# Substitutions in a minibinder against a DUF6306 protein

A loop phenylalanine, set between a glycine and a second phenylalanine, was the most distinctive residue of the site on this target, a DUF6306 domain-containing protein from Bacillales. All structures and binding outcomes described here were computational predictions, and none was tested in an assay.

Target sequence: MRDLIGTCIRCQKDIYCTDGFFNGITLESGNNLCLVCKDQDPFVEILNRLLEAEKSGVAVLDDLLKTYPSSGLEDSFVQVKEDESWSCQGLIHSIQREGGTVSKEIGDFIEKVRALPSLKEKLALLNKGQAWVARKIDEAISYGMDTRTRTFLLEMKKRHEQNIDKMEQHI

Starting minibinder, 80 residues: SRRFPLGYMRRYRKGGRERVIRILVLVEENGESPEAKRRILVRRLRRELEKYRDVLSDEEIEDILRRFDRFLKSLRFLNR

Modelled complex:
């Protein structure tokens, strides 16, 4: 008889012991993550791609504030930057809660925005990036996860949708 | 966090009551070689098992440690 110890939060499969050794890890949340998912976790991969994109997004907003200091959009840029910084922190906490390793990379989105010559083109690309984030969140929420992580991702998506609407007026 | 626990569990009886050895060994995700990580983990499990000498013989402890080393070698994320 094998001892059933728990179920994997990510894949929902039962986790057993081998020679007394648990074939999973128990996260600080109390959730269990099987060793297969710990080794290769598509959900954590999505969270890290989002984090890398959001870090690059913060840098983009810093550039916009420096490059266009009299645009009349300064308050909007600050608000979007605050939401993207909040997203970075929430993603870091979520990745750690979910058993992942936080990526040290920053996305290359900043270089793509810098290459565009006009503010309107830069804002159009920024909105495409924010829409990509919303779609990646939809992909992420198809996986099993801690309730706190789900609540965060849904709020993150809502903020990105609101910020897309705000910026669309200036494209 | 940079750390996560690996668990060990073994049932035993003491005084007519069923009891469980439950040990967590923290794995640190750092730049150490796989061999160094395994040596640290085996040393940590030995330290915890020494607390159960009233239940575990020397032979049982060494057997558990050999099985742990084999278990660690089977984990791809610890060996890349």
């Amino acid at each position: 008889m094998r001892d059933l110890i728990g179920t994997c939060i990510r894949c929902q499969k039962d986790i057993y012991c081998t020679d007394g050794f648990f074939n999973g890890i128990t996260l600080e949340s109390g959730n269990n993550l099987c060793l297969v998912c710990k080794d290769q976790d598509p959900f954590v991969e999505i969270l890290n791609r989002l984090l890398e994109a959001e870090k690059s997004g913060v840098a983009v907003l810093d550039d916009l504030l420096k490059t266009y200091p009299s645009s009349g959009l300064e308050d909007s840029f600050v608000q979007v930057k605050e939401d993207e910084s909040w997203s970075c922190q929430g993603l870091i906490h979520s990745i750690q809660r979910e058993g992942g390793t936080v990526s040290k990379e920053i996305g290359d989105f900043i270089e793509k925005v810098r290459a565009l010559p006009s503010l309107k083109e830069k804002l159009a690309l920024l909105n495409k990036g924010q829409a990509w984030v919303a779609r990646k969140i939809d992909e992420a929420i198809s996986y099993g996860m801690d309730t706190r992580t789900r609540t965060f991702l849904l709020e993150m998506k809502k903020r990105h949708e609101q910020n897309i609407d705000k910026m669309e007026q200036h494209i | 966090s940079r750390r996560f626990p690996l668990g060990y569990m073994r049932r035993y009886r003491k005084g007519g009551r069923e009891r469980v050895i439950r040990i967590l060994v923290l794995v640190e995700e750092n730049g150490e070689s796989p061999e160094a990580k395994r040596r640290i983990l085996v040393r940590r499990l030995r330290r915890e098992l020494e607390k159960y000498r009233d239940v575990l013989s020397d032979e049982e402890i060494e057997d558990i440690l050999r099985r742990f080393d084999r278990f660690l070698k089977s984990l791809r994320f610890l060996n890349r």

That residue, target Phe21, lay among binder Tyr8, Leu45, Phe68 and Phe71. The binder's first strand formed backbone hydrogen bonds with target Gly20 and Phe22, while its C-terminal loop covered target Leu35, Lys38 and Asp39. Each mutant was made from the best design so far, the incumbent, and compared with it. Substitutions were carried forward only when a mutant became the incumbent.

## 1. Binder positions 6 and 68

With phenylalanine in place of Leu6 and leucine in place of Phe68, predicted binding was greatly reduced. No reliable complex emerged. Leu6, in the first strand, had grazed target Ile25 and Leu35, while Phe68, in the second helix, had rested against target Phe21. Losing that aromatic pairing may have mattered, but the substitutions were not separated.

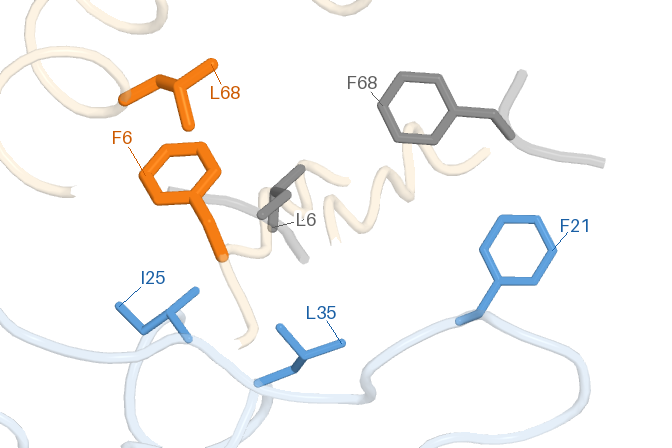
Phenylalanine in place of Leu6 and leucine in place of Phe68, with old side chains gray, new ones orange, and target Phe21, Ile25 and Leu35 blue. Each close-up shows one of several predicted models, with close polar atoms joined by dashes; the discussion ignores those that don't recur across predictions.

## 2. Binder positions 24, 30 and 36

Arginine in place of Leu24, with aspartate in place of both Asn30 and Ala36, left predicted binding essentially unchanged. These positions, in the second strand, a loop and the first helix, made no lasting contact with the target before or after, which probably explained their tolerance of charge.

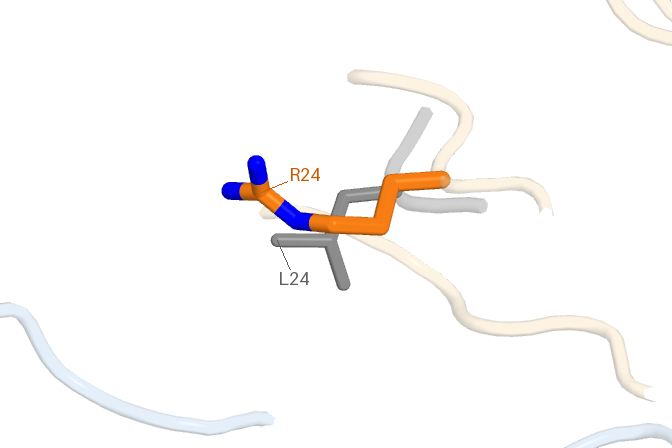
Arginine in place of Leu24, with no target residue near enough to draw.

## 3. Binder positions 67, 76 and 77

Lysine in place of Arg67, tyrosine in place of Arg76 and methionine in place of Phe77 were predicted to diminish binding sharply. The binder's placement became uncertain. Arg67, in the second helix, had formed a salt bridge with target Asp19. In the terminal loop, Arg76 had brushed target Asp39, and Phe77 had spanned target Leu35, Lys38 and Asp39, a surface that flexible methionine might cover less well.

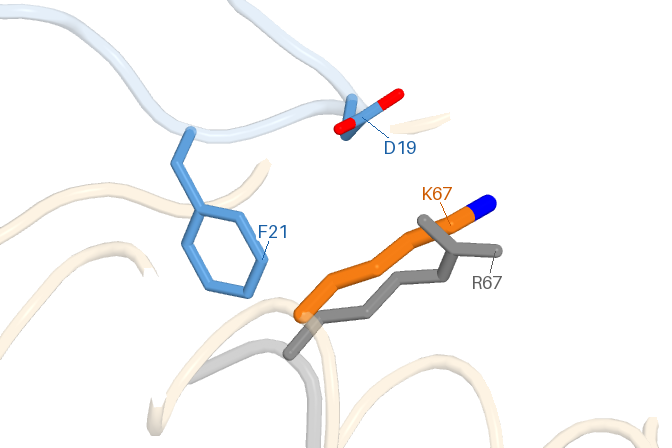
Lysine in place of Arg67, with target Asp19 and Phe21.

## 4. Binder positions 8, 71 and 76

This mutant carried methionine in place of Tyr8, lysine in place of Phe71 and tyrosine in place of Arg76, and the modelled interface deteriorated severely. No dependable arrangement was found. Tyr8 had lain against target Gly20 and Phe21, and helical Phe71 against target Phe21 and Leu35. Removing both rings and introducing a charge plausibly disrupted this hydrophobic cluster.

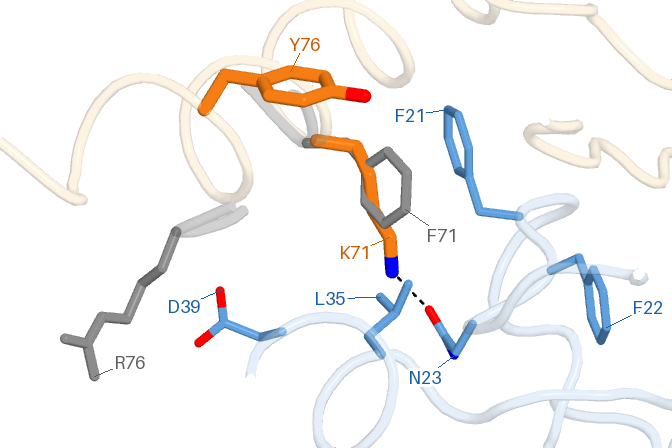
Lysine in place of Phe71 and tyrosine in place of Arg76, with target Phe21, Phe22, Asn23, Leu35 and Asp39.

## 5. Binder positions 6, 67 and 75

Predicted binding was reduced by methionine in place of Leu6, glutamine in place of Arg67 and phenylalanine in place of Leu75. Met6 only skimmed target Leu35. Gln67 touched target Asp19 and Phe21 but formed no salt bridge, and Phe75 extended its loop position's reach from target Leu35 to Asp39. Binder Phe71 and Arg76 also gained contacts, so broader contact alone was evidently insufficient.

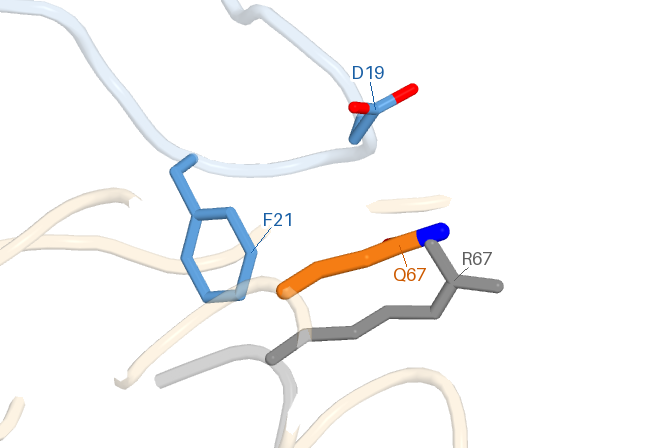
Glutamine in place of Arg67, with target Asp19 and Phe21.

## 6. Binder positions 29 and 76

Asparagine in place of Glu29 and histidine in place of Arg76 were predicted to diminish binding. Glu29, in a loop, had formed a salt bridge with target Lys38 and a hydrogen bond with target Thr101. The shorter, neutral asparagine kept neither, a loss that may have outweighed the closer fit of His76 against target Asp39.

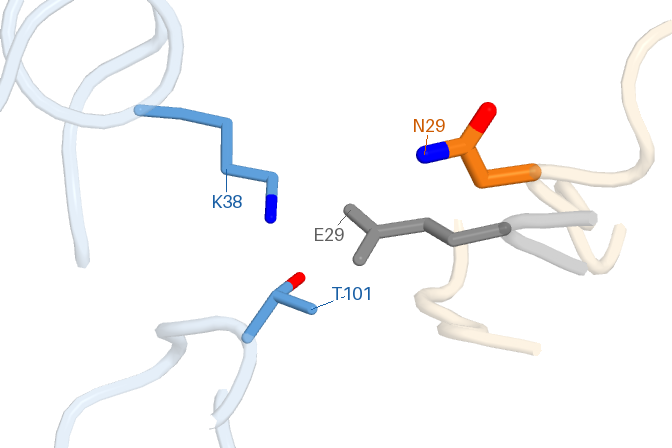
Asparagine in place of Glu29, with target Lys38 and Thr101.

## 7. Binder positions 4, 67 and 80

With valine in place of Phe4, glutamine in place of Arg67 and methionine in place of Arg80, the modelled interface deteriorated. The smaller Val4, in the first strand, kept target Ile25 but lost Lys38. Gln67 lacked the salt bridge to target Asp19, and Met80 gave up the terminal arginine's salt bridge and hydrogen bond to target Asp39. Binder Phe77 also withdrew from target Leu35 and Asp39, suggesting a loosened loop.

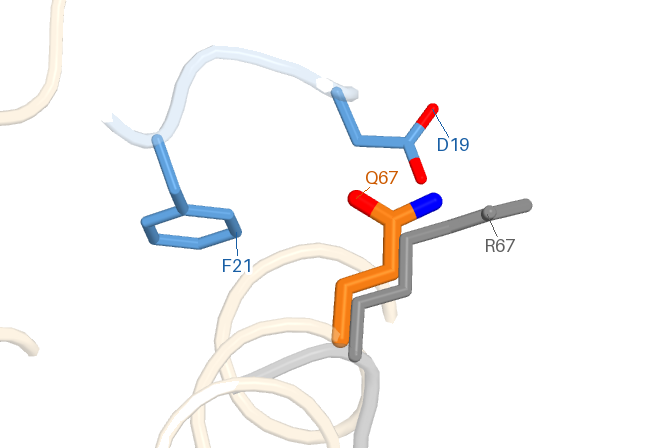
Glutamine in place of Arg67, beside target Asp19 and Phe21.

## 8. Binder positions 6, 71 and 77

Proline in place of Leu6, tryptophan in place of Phe71 and leucine in place of Phe77 greatly reduced predicted binding. The complex could not be modelled with confidence. Proline might have distorted the strand that paired with the target, tryptophan might have crowded target Phe21 and Leu35, and leucine offered less surface to target Lys38 and Asp39.

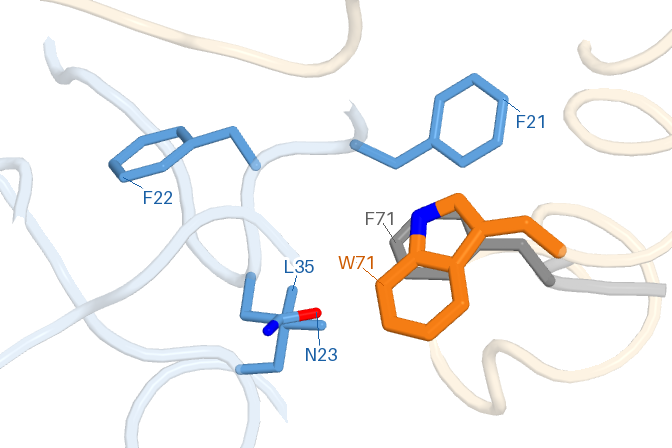
Tryptophan in place of Phe71, with target Phe21, Phe22, Asn23 and Leu35.

## 9. Binder positions 1, 8 and 11

The mutant with threonine in place of Ser1, isoleucine in place of Tyr8 and histidine in place of Arg11 showed a steep fall in predicted binding. Its orientation on the target was unresolved. Ser1 had made no persistent contact, so likelier causes lay in the first strand: loss of the ring beside target Gly20 and Phe21, or of Arg11's salt bridge to target Asp3.

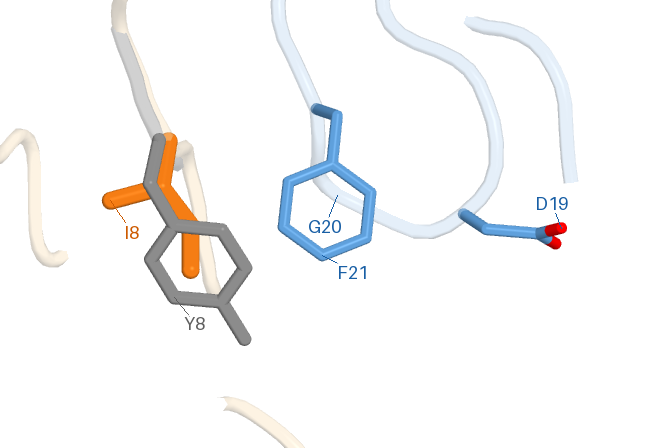
Isoleucine in place of Tyr8, with target Asp19, Gly20 and Phe21.

## 10. Binder positions 8 and 11

Lysine in place of Tyr8 and glycine in place of Arg11 were predicted to diminish binding heavily. Again no trustworthy complex formed. Lysine brought a charge where a ring had met target Phe21, while glycine could not pair with target Asp3 and generally destabilizes strands. Either could have been responsible.

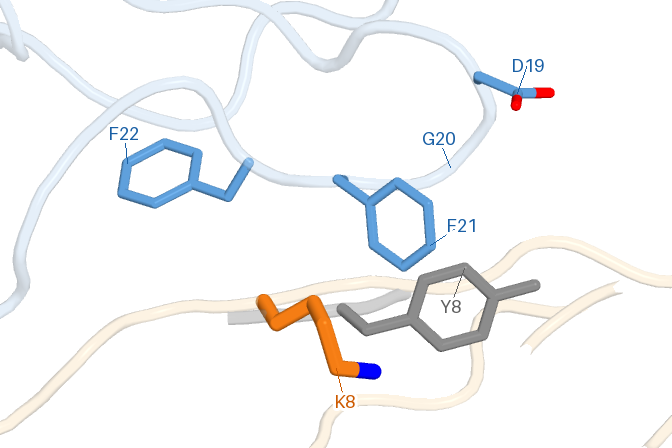
Lysine in place of Tyr8, with target Asp19, Gly20, Phe21 and Phe22.

## 11. Binder positions 6 and 67

With phenylalanine in place of Leu6 and isoleucine in place of Arg67, predicted binding was reduced. Phe6 settled against target Ile25, and Ile67 traded the salt bridge for nonpolar contact with target Asp19 and Phe21. New contacts from binder Pro5, Arg11 and Ile64 did not compensate. Because a complex persisted with Phe6, the first mutant's collapse more probably involved Leu68.

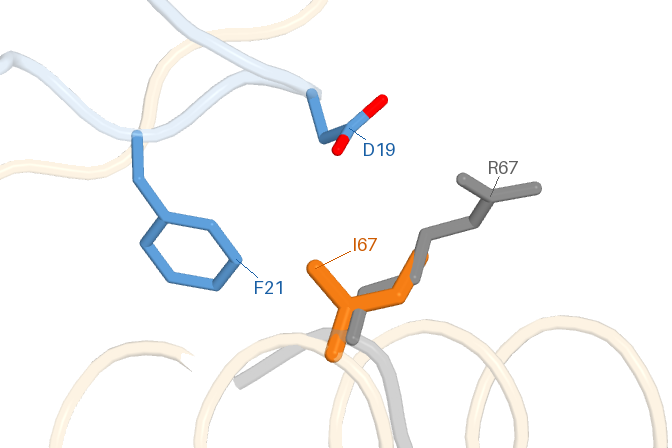
Isoleucine in place of Arg67, with target Asp19 and Phe21.

## 12. Binder positions 64, 67 and 80

Leucine in place of Ile64, valine in place of Arg67 and glutamine in place of Arg80 caused the modelled interface to deteriorate drastically. No credible binding mode remained. Ile64, in the second helix, had only lightly touched target Phe21. The arginines had bridged to target Asp19 and Asp39, and neutralizing both may have contributed.

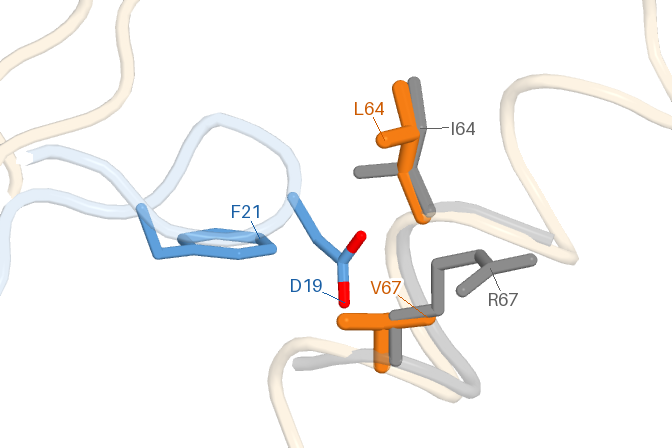
Valine in place of Arg67 and leucine in place of Ile64, with target Asp19 and Phe21.

## 13. Binder positions 2, 3 and 24

With asparagine in place of Arg2 and lysine in place of both Arg3 and Leu24, predicted binding was improved. Arg2, in the N-terminal loop, had not engaged the target, whereas the compact amide of Asn2 suited a nearby target loop, hydrogen bonding to Thr101 and the Gly100 backbone. Neither lysine made a sustained contact, although no substitution was isolated as the cause. This mutant became the incumbent, carrying all three forward.

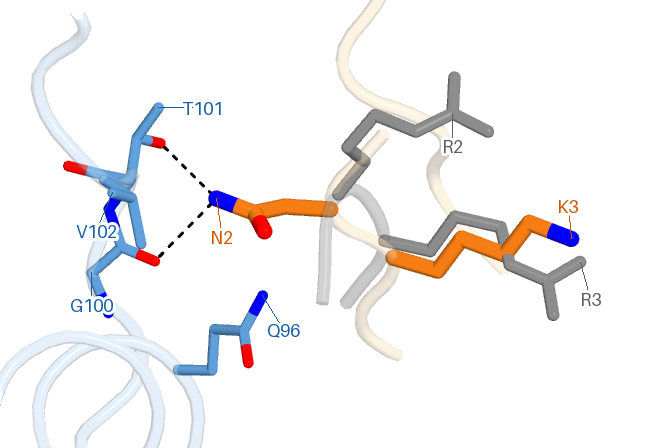
Asparagine in place of Arg2 and lysine in place of Arg3, with target Gln96, Gly100, Thr101 and Val102.

## 14. Binder positions 2 and 67

Arginine in place of Asn2 and lysine in place of Arg67 left predicted binding about the same. Arg2 lost the hydrogen bonds to target Gly100 and Thr101, and Lys67 stayed against target Asp19 without a salt bridge. The contacts did not explain this outcome, which suggested that neither interaction was indispensable. The incumbent was retained.

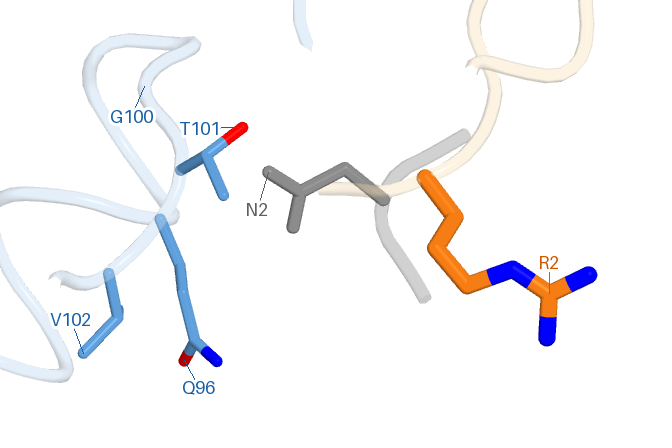
Arginine in place of Asn2, with target Gln96, Gly100, Thr101 and Val102.

## 15. Binder positions 67 and 76

The modelled interface deteriorated with histidine in place of Arg67 and tyrosine in place of Arg76. In this incumbent the arginines formed salt bridges with target Asp19 and Asp39, respectively. Both rings kept contact but not the bridges. Given the tolerance of Lys67, lost positive charge near these aspartates was a plausible explanation.

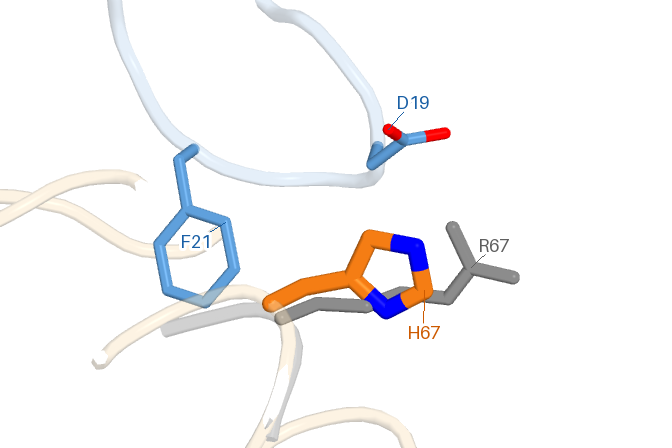
Histidine in place of Arg67, with target Asp19 and Phe21.

## 16. Binder positions 4 and 8

Glutamine in place of Phe4 and tryptophan in place of Tyr8 reduced predicted binding. Gln4 kept target Ile25 and hydrogen bonded to target Lys38 and the Gly99 backbone. Trp8 kept target Gly20 and Phe21 and added a hydrogen bond to the Asp19 backbone. However, binder Phe77 lost packing against target Leu35 and Asp39, as in the Val4 mutant, hinting that Phe4 helped position it.

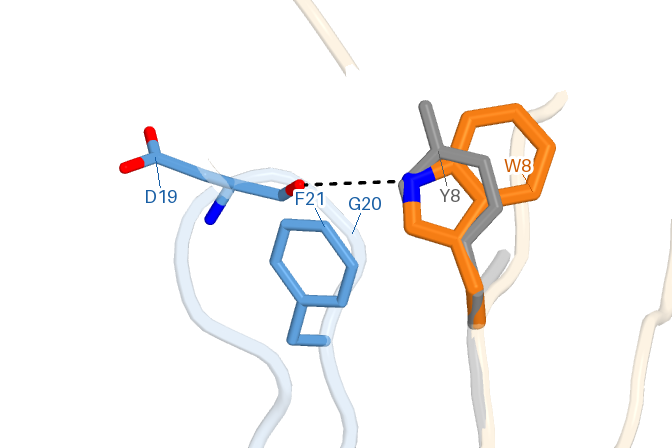
Tryptophan in place of Tyr8, with target Asp19, Gly20 and Phe21.

## 17. Binder positions 67, 77 and 80

Valine in place of Arg67, tyrosine in place of Phe77 and isoleucine in place of Arg80 were predicted to diminish binding. Val67 left target Asp19 for Phe21, and Ile80 disengaged. Tyr77 still touched target Asp39 but lost its backbone hydrogen bond and its contacts with target Leu35 and Lys38. Binder Leu78 moved against target Lys38 and Asp39, suggesting a less favorable rearrangement of the loop.

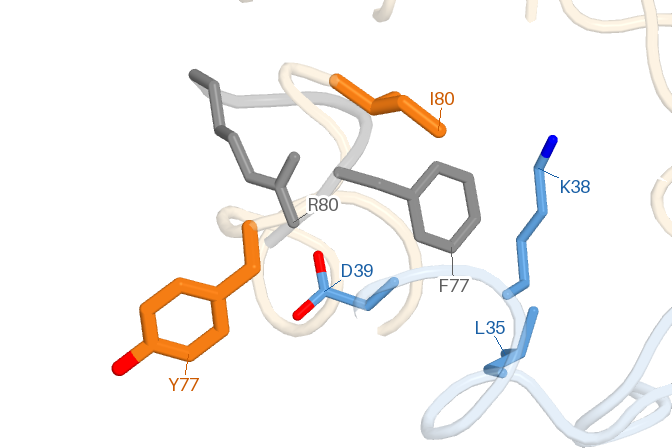
Tyrosine in place of Phe77 and isoleucine in place of Arg80, with target Leu35, Lys38 and Asp39.

## 18. Binder positions 5 and 60

Tyrosine in place of Pro5 and asparagine in place of Glu60 were predicted to boost binding greatly. Pro5, which lacked a backbone NH, had only skirted target Gly24, Ile25 and Thr26. Tyr5 lay against target Thr26 and paired with it backbone to backbone. Binder Arg67 gained target Phe21 and binder Phe77 gained target Ile25, although binder Leu45 lost Phe21. Position 60, in the second helix, remained out of contact, so extended strand pairing was the likelier, though unisolated, cause. Both substitutions were carried forward.

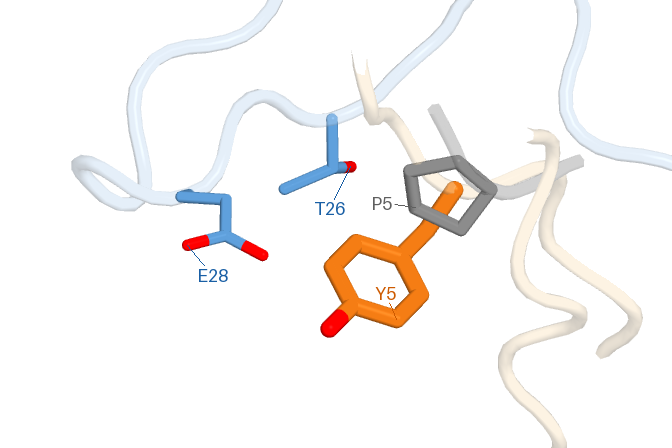
Tyrosine in place of Pro5, with target Thr26 and Glu28.

## The final design and what the predictions favored

The last mutant was the best overall, with a confidently modelled interface and predicted binding greatly improved over the start. It had acquired Asn2, Lys3, Tyr5, Lys24 and Asn60.

Final sequence: SNKFYLGYMRRYRKGGRERVIRIKVLVEENGESPEAKRRILVRRLRRELEKYRDVLSDENIEDILRRFDRFLKSLRFLNR

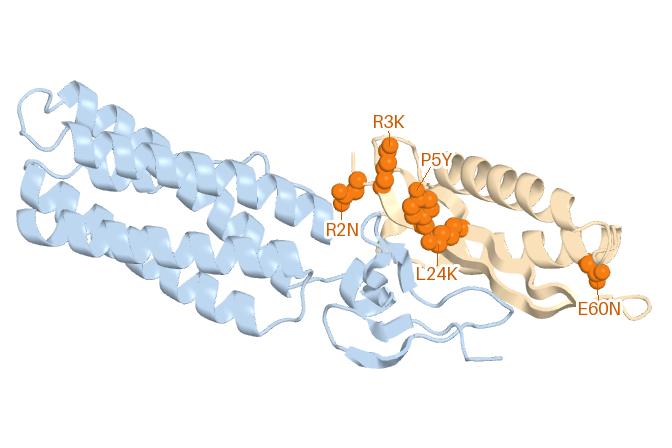
The final complex, with the target pale blue, the binder pale orange and side chains differing from the start as orange spheres.

The predictions favored a binder strand whose positions 5, 7 and 9 paired with the backbone of target Thr26, Phe22 and Gly20. Binder Tyr8, Phe68 and Phe71 supplied rings around target Phe21, while binder Phe4, Leu75 and Phe77 covered the surface formed by target Ile25, Leu35 and Lys38. At the rim, they favored positive charge at binder positions 67 and 80, facing target Asp19 and Asp39, and a carboxylate at 29, facing target Lys38. Binder Asn2 suited the backbone of target Gly99 and Gly100 but appeared optional.

Because substitutions were always combined, these preferences remained inferences. The predictions argued against proline in the pairing strand, replacing the interface rings, especially with nonaromatic or charged side chains, and trading the rim's charges for additional neutral contact.